# A nanobody against an RteC family protein from Bacteroidales

The surface that the starting nanobody covered on this RteC family protein was built from helices and loops, with exposed aromatic rings bordered by polar and charged side chains.

Target sequence: MHLIDETIELIKTEVRIVNLRIKYPEQFQQHANKLFLSPLHLADKTSLINIMEIVSGLFLSKRIIYQNEKPVHLTDLGKAFEWLFNIKLGDYHQKYMDVIKRKPAKLTEFLNELANLTRKEHENKGYR

Starting nanobody: QVQLQESGGGLVQAGGSLRLSCAASGRTDNILAMGWFRQAPGKEREFVAAIQLSVGNTNYADSVKGRFTISRDNAKNTVYLQMNSLKPEDTAVYYCAALRLISSSKYRSYWGQGTQVTVSS

Predicted starting complex, target first:
């Protein structure tokens, strides 16, 4: 009797959840998907440390600035990338240090990969 | 799972103000946005306001622009709806909603149980 009752309550809970999704399935997402959320996502299995490597490089470059021309804070740059790719990076300062503390072979591994891909495309297109 | 708890509803005279709160608990990692919907008796549930939690971008229904303000406190996993210049037409059950990323491009929506707002003439 207790197992039957627990199963009935679990089914009732699942029906309520399904009914909410059916009745208002994508309404929040529709309003969130305009200028509110970026349409871009990372492919599955993309390493977030690679994204943080890019964020760290841009931060160190001082080329990303506010309208008053001051260089962006790490936290605001991290937030911008979270918006752009619909991800969560977590503690930006800790993740920045996680990048900076990497061994030299790994320190710029993704940036170097991107540079190599750009050079390869240049060559593939026949430029010298 | 994500649980959403609304508070702050009640009875108020037209022209008055109320502040709704919605606290998120449980699996709050990867909540990208939170917002408010409302449903008046005999009507469809409608969008009111939303905020993107990382950068703070907001979106409002036309019927509430200039009167309602959504804000967030990320440390408390809480969003607020400041409702000013209330009208009898604002009478509804107000539902908090959260949008959580569950994979690279898939989202799940979570809903609170709602809080009643009644605006008398």
């Amino acid at each position: 009797m207790h197992l039957i009752d627990e199963t009935i309550e679990l089914i009732k809970t699942e029906v309520r959840i399904v009914n909410l999704r059916i009745k208002y399935p994508e309404q929040f997402q529709q309003h969130a998907n305009k200028l509110f959320l970026s349409p871009l996502h990372l492919a599955d299995k993309t390493s977030l440390i690679n994204i943080m490597e890019i964020v760290s490089g841009l931060f160190l470059s001082k080329r990303i600035i506010y309208q008053n021309e001051k260089p962006v804070h790490l936290t605001d740059l991290g937030k911008a990338f979270e918006w752009l790719f619909n991800i969560k990076l977590g503690d930006y300062h800790q993740k920045y240090m996680d990048v900076i503390k990497r061994k030299p072979a790994k320190l710029t591994e993704f940036l170097n990969e991107l540079a190599n891909l750009t050079r390869k495309e240049h060559e593939n297109k026949g430029y010298r | 799972q994500v649980q959403l708890q609304e508070s702050g509803g009640g009875l108020v005279q037209a022209g008055g103000s109320l502040r709704l709160s919605c606290a998120a608990s449980g699996r709050t990692d990867n909540i990208l946005a939170m917002g408010w919907f409302r449903q008046a008796p005999g009507k469809e549930r409608e969008f009111v306001a939303a905020i993107q939690l990382s950068v703070g971008n907001t979106n409002y229904a036309d019927s509430v622009k200039g009167r309602f303000t959504i804000s967030r406190d990320n440390a408390k996993n809480t969003v607020y709806l400041q409702m000013n210049s209330l009208k009898p037409e604002d009478t509804a059950v107000y539902y908090c909603a959260a949008l959580r990323l569950i994979s690279s491009s898939k989202y799940r929506s979570y809903w609170g149980q709602g809080t009643q707002v009644t605006v008398s003439s």

All structures and binding outcomes here were predicted by computer, not measured. Numbering is sequential along each chain and follows no antibody scheme. Residues belong to the binder unless labelled as the target's.

## Glutamine in place of Thr58, valine of Leu99, alanine of Ser105, asparagine of Tyr107

In CDR3, Leu99 lay against target Phe28 and Gln29, while Ser105 and Tyr107 met target His41, the tyrosine with a hydrogen bond. Thr58 in CDR2 grazed target Phe36. The calculation strongly disfavored this mutant and found no reliable placement for it. Shortening both Leu99 and Tyr107 may have removed too much packing surface.

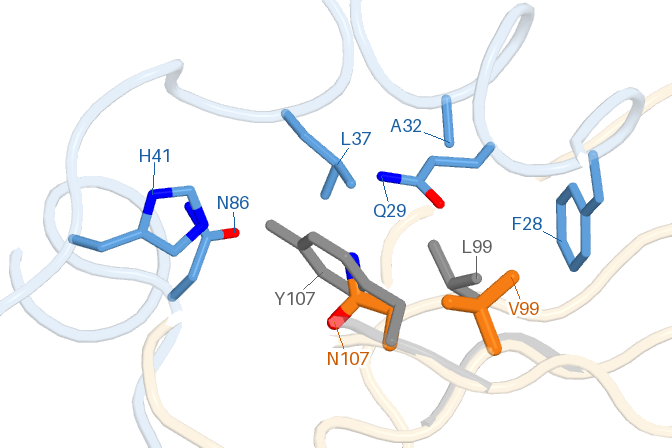
Asparagine at 107 and valine at 99 (new orange, old gray) are overlaid on the earlier pose near target Phe28, Gln29 and His41 (blue). Each close-up shows one of several predicted models, with close polar atoms joined by dashes; some don't hold up in repeat predictions, and the text doesn't count them.

## Arginine in place of Leu101, threonine of Ser109

Both CDR3 residues made only glancing contact, Leu101 with target Asn86 and Ser109 with target Phe28. The pair was expected to reduce affinity sharply. No dependable pose emerged, a result that such light contacts did not explain.

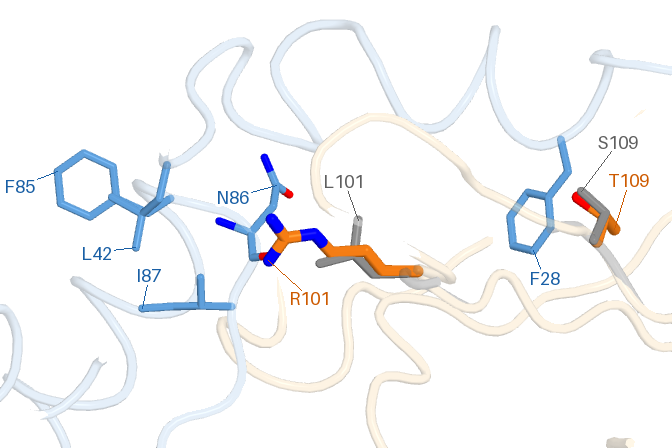
Threonine at 109 and arginine at 101 are overlaid on the earlier pose near target Phe28 and Asn86.

## Glutamate in place of Thr58, tyrosine of Asn59

These CDR2 neighbors brushed target Phe36, and Asn59 also skimmed target His31. Predicted affinity was essentially unchanged, so the starting design remained the running best. Tyr59 rested on target Leu35 and Phe36, while Glu58 found no lasting partner. The added packing apparently brought no net benefit in this pose.

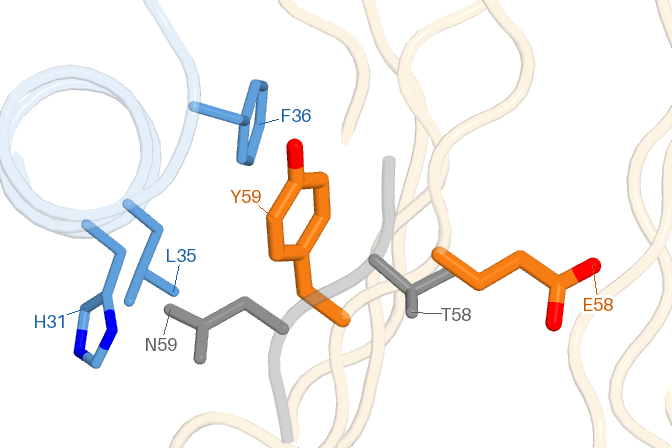
Tyrosine at 59 and glutamate at 58 appear with target His31, Leu35 and Phe36.

## Leucine in place of Ile31, glutamate of Leu32

In CDR1, Ile31 just reached target Lys88, and Leu32 leaned on target Asn86. These changes were predicted to destabilize the complex severely, leaving no credible pose. Stripping water from a carboxylate where leucine had packed may have been costly.

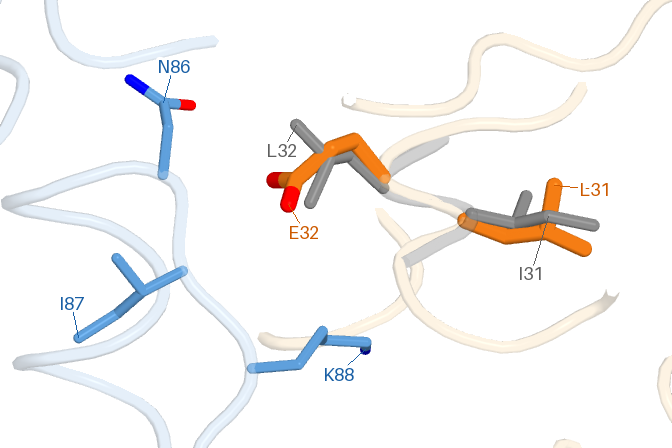
Glutamate at 32 and leucine at 31 are overlaid on the earlier pose near target Asn86, Ile87 and Lys88.

## Serine in place of Asn30, threonine of Ser54, arginine of Leu101, threonine of Ser109

Ser54 in CDR2 hydrogen-bonded to target Glu82. Asn30 in CDR1 grazed target Lys88, and Leu101 and Ser109 made their marginal contacts. Expected affinity fell steeply, and the binder could not be placed reliably. The CDR3 pair had already been disfavored by itself, so little could be inferred about positions 30 and 54.

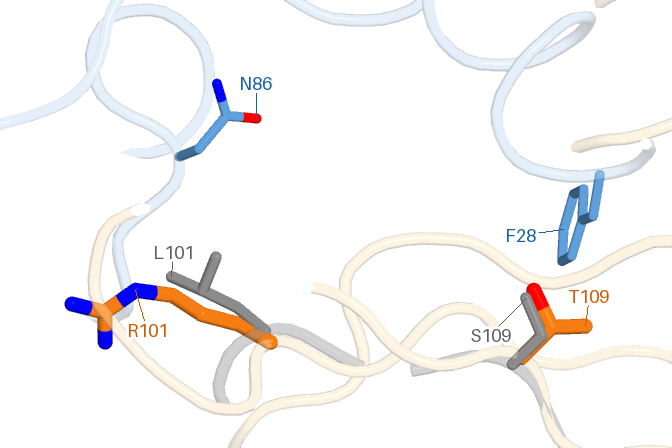
Threonine at 109 and arginine at 101 are superposed on the earlier pose beside target Phe28 and Asn86.

## Lysine in place of both Leu99 and Ser105

Leu99 covered target Phe28 and Gln29, and Ser105 adjoined target His41. The calculation disfavored the double lysine mutant. No trustworthy pose resulted, but a charge beside the target's phenyl ring was a plausible liability.

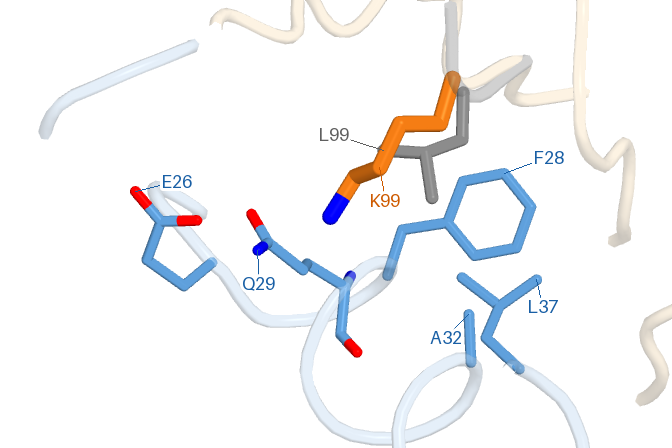
Lysine at 99 is overlaid on the earlier pose near target Phe28, Gln29 and Ala32.

## Arginine in place of Gln52, alanine of Ser105

Gln52 in CDR2 lay against target Phe36 and Trp83, and Ser105 against target His41. This mutant was expected to enhance affinity and became the running best. Arg52 contacted target Phe36 and Leu37 and hydrogen-bonded to target Asn86 and the backbone of target Glu82. Ala105 kept the histidine contact. Arginine probably suited this boundary because its long stem could cross nonpolar surface while its tip reached polar partners, although its effect was not isolated.

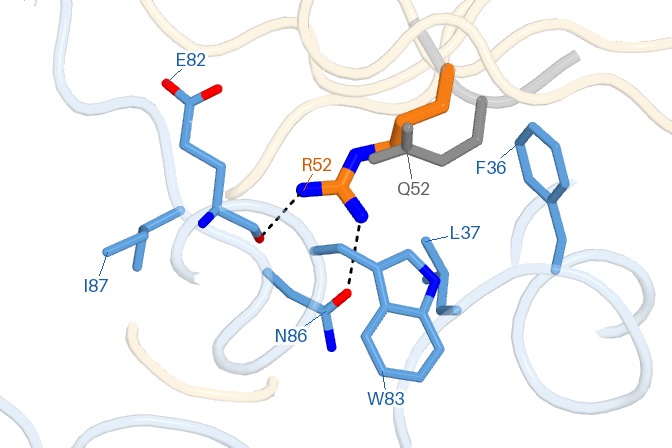
Arginine at 52 appears among target Phe36, Leu37, Glu82, Trp83 and Asn86.

## Alanine in place of Asn57, arginine of Ser104

Ser104 in CDR3 hydrogen-bonded to the backbone of target Leu42, Ala43 and Asp44, while Asn57 in CDR2 skimmed target Phe36 and Trp83. A less stable complex was predicted. Arg104 still lay along that loop but bonded to the backbone of target Thr46, and Ala57 had no consistent contact. The small hydroxyl may have fitted the loop better.

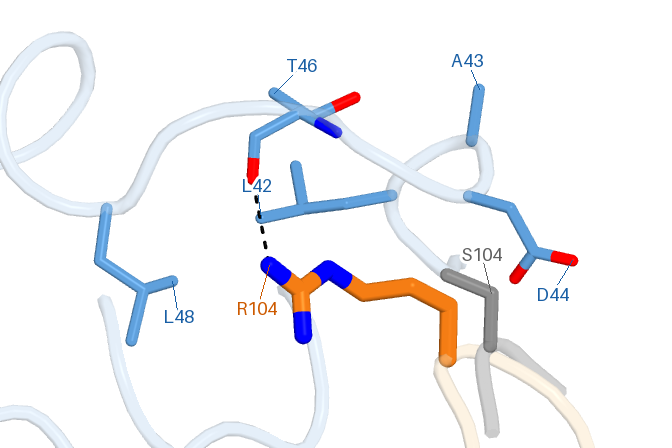
Arginine at 104 appears beside target Leu42, Ala43, Asp44 and Thr46.

## Serine in place of Arg52, valine of Ser54, glycine of Ser103, isoleucine of Tyr107

Arg52, Ser54 and Tyr107 together supplied hydrogen bonds to target His41, Glu82 and Asn86. Ser103 in CDR3 brushed target Asp44. The mutant was heavily disfavored by the calculation, with no convincing pose. Lost hydrogen bonds were a likely cause, since serine lacks arginine's reach and valine and isoleucine lack hydroxyls.

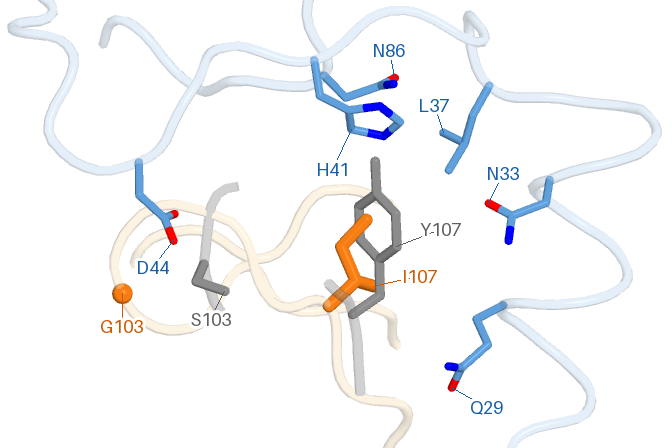
Isoleucine at 107 and glycine at 103 are overlaid on the earlier pose near target His41, Asp44 and Asn86.

## Phenylalanine in place of Ile31, lysine of Asn59, valine of both Ala105 and Tyr107

Ile31 grazed target Lys88, Asn59 hydrogen-bonded to target His31, and Ala105 touched target His41. Tyr107 spanned target Gln29, Leu37, His41 and Asn86. A large loss of affinity was predicted, and the placement became uncertain. Valine could supply neither tyrosine's broad ring nor its hydroxyl, which probably contributed.

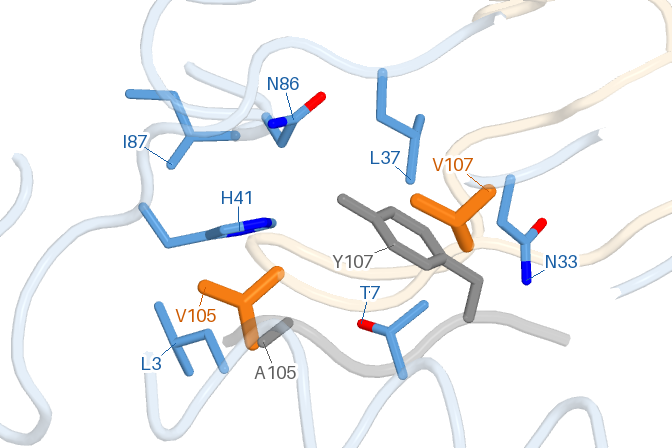
Valines at 107 and 105 appear with target Leu37, His41 and Asn86.

## Tyrosine in place of Ala33, Leu101 and Ser103, phenylalanine of Gly35

In CDR1, Ala33 sat against target Phe36 and Gly35 just reached target Phe28. Leu101 and Ser103 skimmed target Asn86 and Asp44, respectively. The aromatic replacements were predicted to destabilize the complex greatly. No reliable pose was found, perhaps because rings at 33 and 35 crowded the target's own phenylalanines.

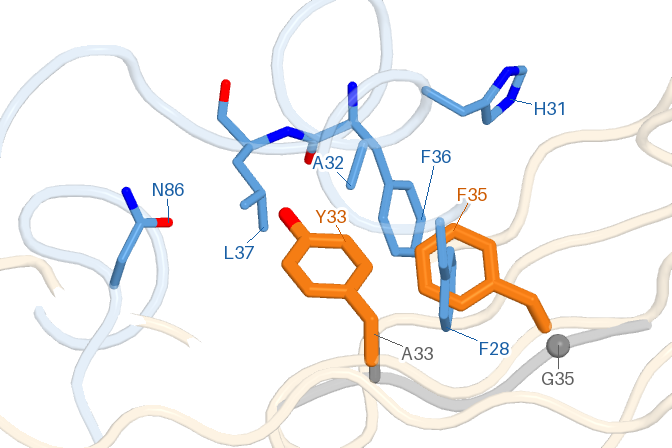
Tyrosine at 33 and phenylalanine at 35 are overlaid on the earlier pose near target Phe28 and Phe36.

## Valine in place of Ala33, glutamate of Thr58, tyrosine of Asn59, threonine of Ser109

Ala33, Asn59 and, faintly, Thr58 touched target Phe36, with Asn59 also bonded to target His31. Ser109 lay loosely along target Pro25, Glu26, Phe28 and Gln29. The calculation favored this combination, making it the running best.

The binder shifted. Glu58 formed backbone hydrogen bonds with target Glu14 and Arg16, Tyr59 covered target Arg16, Val18 and Phe36, and framework Phe37 reached target Leu20 and Ile22. Val33 stayed on target Phe36, and Thr109 settled against target Phe28 and Gln29. Because the changes at 58 and 59 had earlier been neutral, any benefit from them probably depended on the surrounding sequence and the new pose.

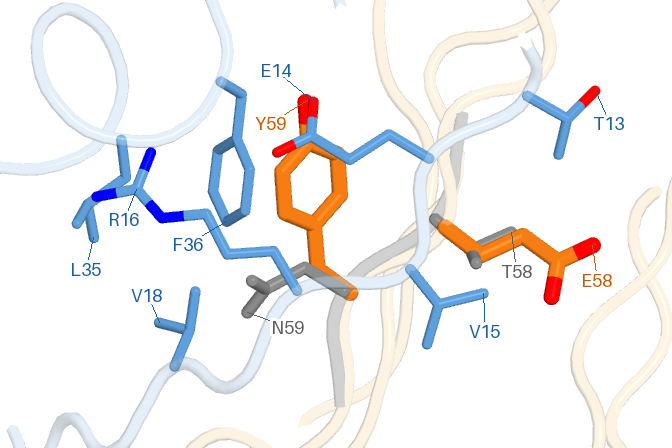
Tyrosine at 59 and glutamate at 58 appear near target Glu14, Arg16, Val18 and Phe36, with the old binder overlaid on the new pose.

## Threonine in place of Tyr59, leucine of Ala105

Tyr59 rested on target Arg16, Val18 and Phe36, and Ala105 on target His41. These changes were expected to reduce affinity substantially. The pose moved, with Thr59 meeting target Leu35 and Phe36, and Phe37 losing target Leu20 and Ile22. Leu105 retained the histidine contact. The tyrosine ring may have anchored the previous arrangement, though extra bulk at 105 could also have mattered.

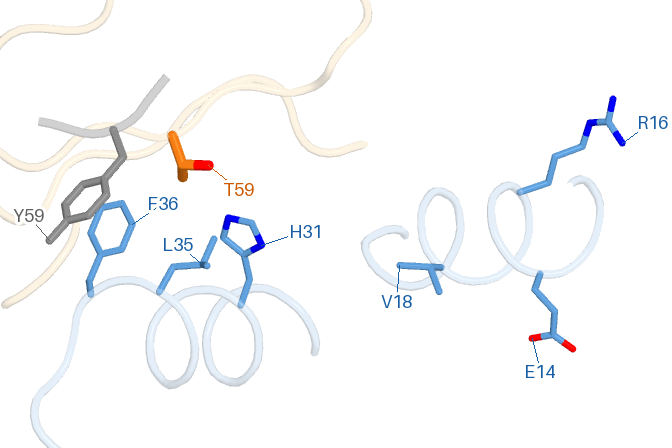
Threonine at 59 appears with target Arg16, Val18, Leu35 and Phe36.

## Arginine in place of both Thr28 and Leu101

Thr28 in CDR1 grazed target Lys88, as Leu101 did target Asn86. Predicted to stabilize the complex, this mutant became the running best. Both arginines made only faint contacts, while Tyr107 gained packing against target Asn86, so the contacts explained little. Arg101 had appeared in two strongly disfavored mutants, suggesting that its effect depended on context.

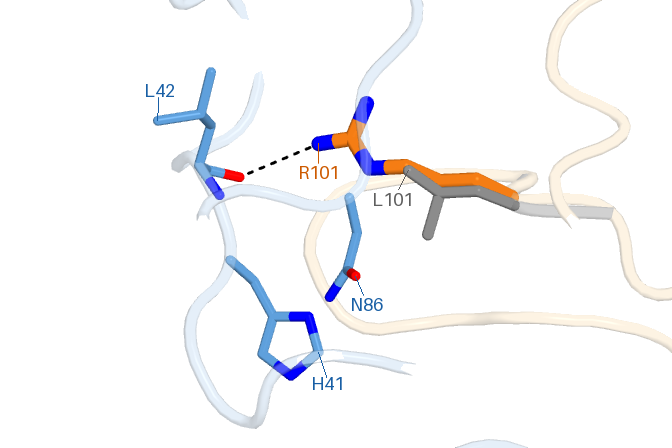
Arginine at 101 appears near target His41, Leu42 and Asn86.

## Leucine in place of Arg108, aspartate of Thr109

In CDR3, Arg108 brushed target Gln29, while Thr109 hydrogen-bonded to that residue and lay against target Phe28. The calculation strongly disfavored the pair. Asp109 bonded to the backbone of target Gln27, Phe28 and Gln29, but the binder shifted, separating Leu32 from target Leu37 and Phe37 from target Leu20 and Ile22. The new bonds apparently did not repay the lost nonpolar packing.

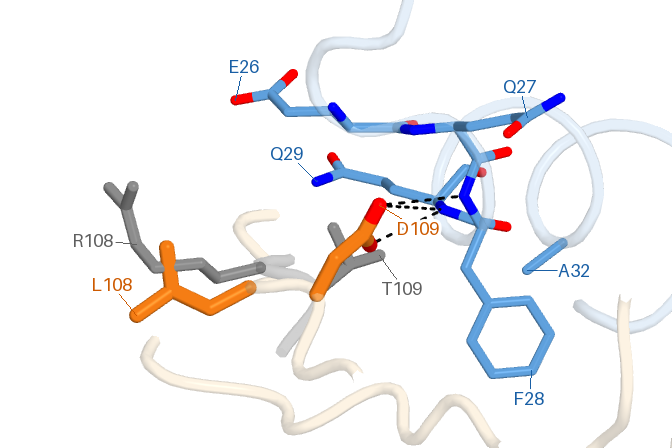
Aspartate at 109 and leucine at 108 appear beside target Gln27, Phe28 and Gln29.

## What the target wanted from a binder

The overall best design carried Arg28, Val33, Arg52, Glu58, Tyr59, Arg101, Ala105 and Thr109. The calculation favored it far above the start, although its interface was modelled with only moderate confidence.

Final nanobody: QVQLQESGGGLVQAGGSLRLSCAASGRRDNILVMGWFRQAPGKEREFVAAIRLSVGNEYYADSVKGRFTISRDNAKNTVYLQMNSLKPEDTAVYYCAALRRISSAKYRTYWGQGTQVTVSS

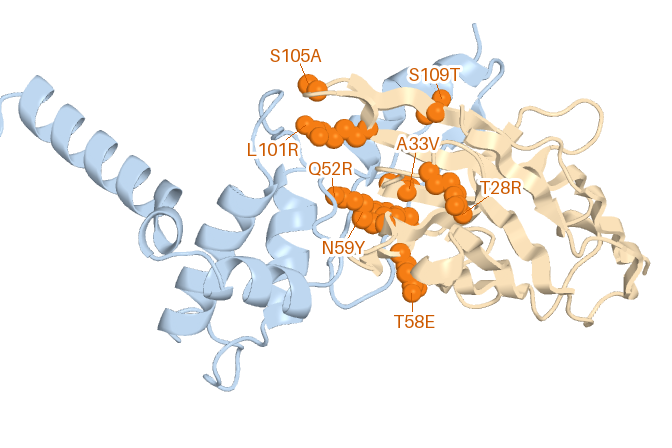
The final complex shows the target in pale blue and the binder in pale orange, with changed side chains as orange spheres.

The predictions favored nonpolar cover for the target's exposed rings. Compact Val33 and Ala50 and aromatic Phe47 and Tyr59 surrounded target Phe36, while Phe37, Ala97, Thr109 and Trp111 met target Phe28. The framework extended the interface, with Arg45, Phe47 and Tyr60 pairing backbone to backbone between target Arg16 and Ile22, and Glu46 forming a salt bridge with target Arg21.

At the polar border, the favored designs had side chains of suitable reach: a long donor at 52 for target Glu82 and Asn86, small hydroxyls at 54 and 104, and tyrosine at 107 for target His41 and Asn86.

The predictions argued against charge at 32, 99 or 109, bulk at 104, rings at 33 and 35, and loss of the tyrosines at 59 and 107. Each caution came from mutants with several changes, so none could be assigned to one position with certainty.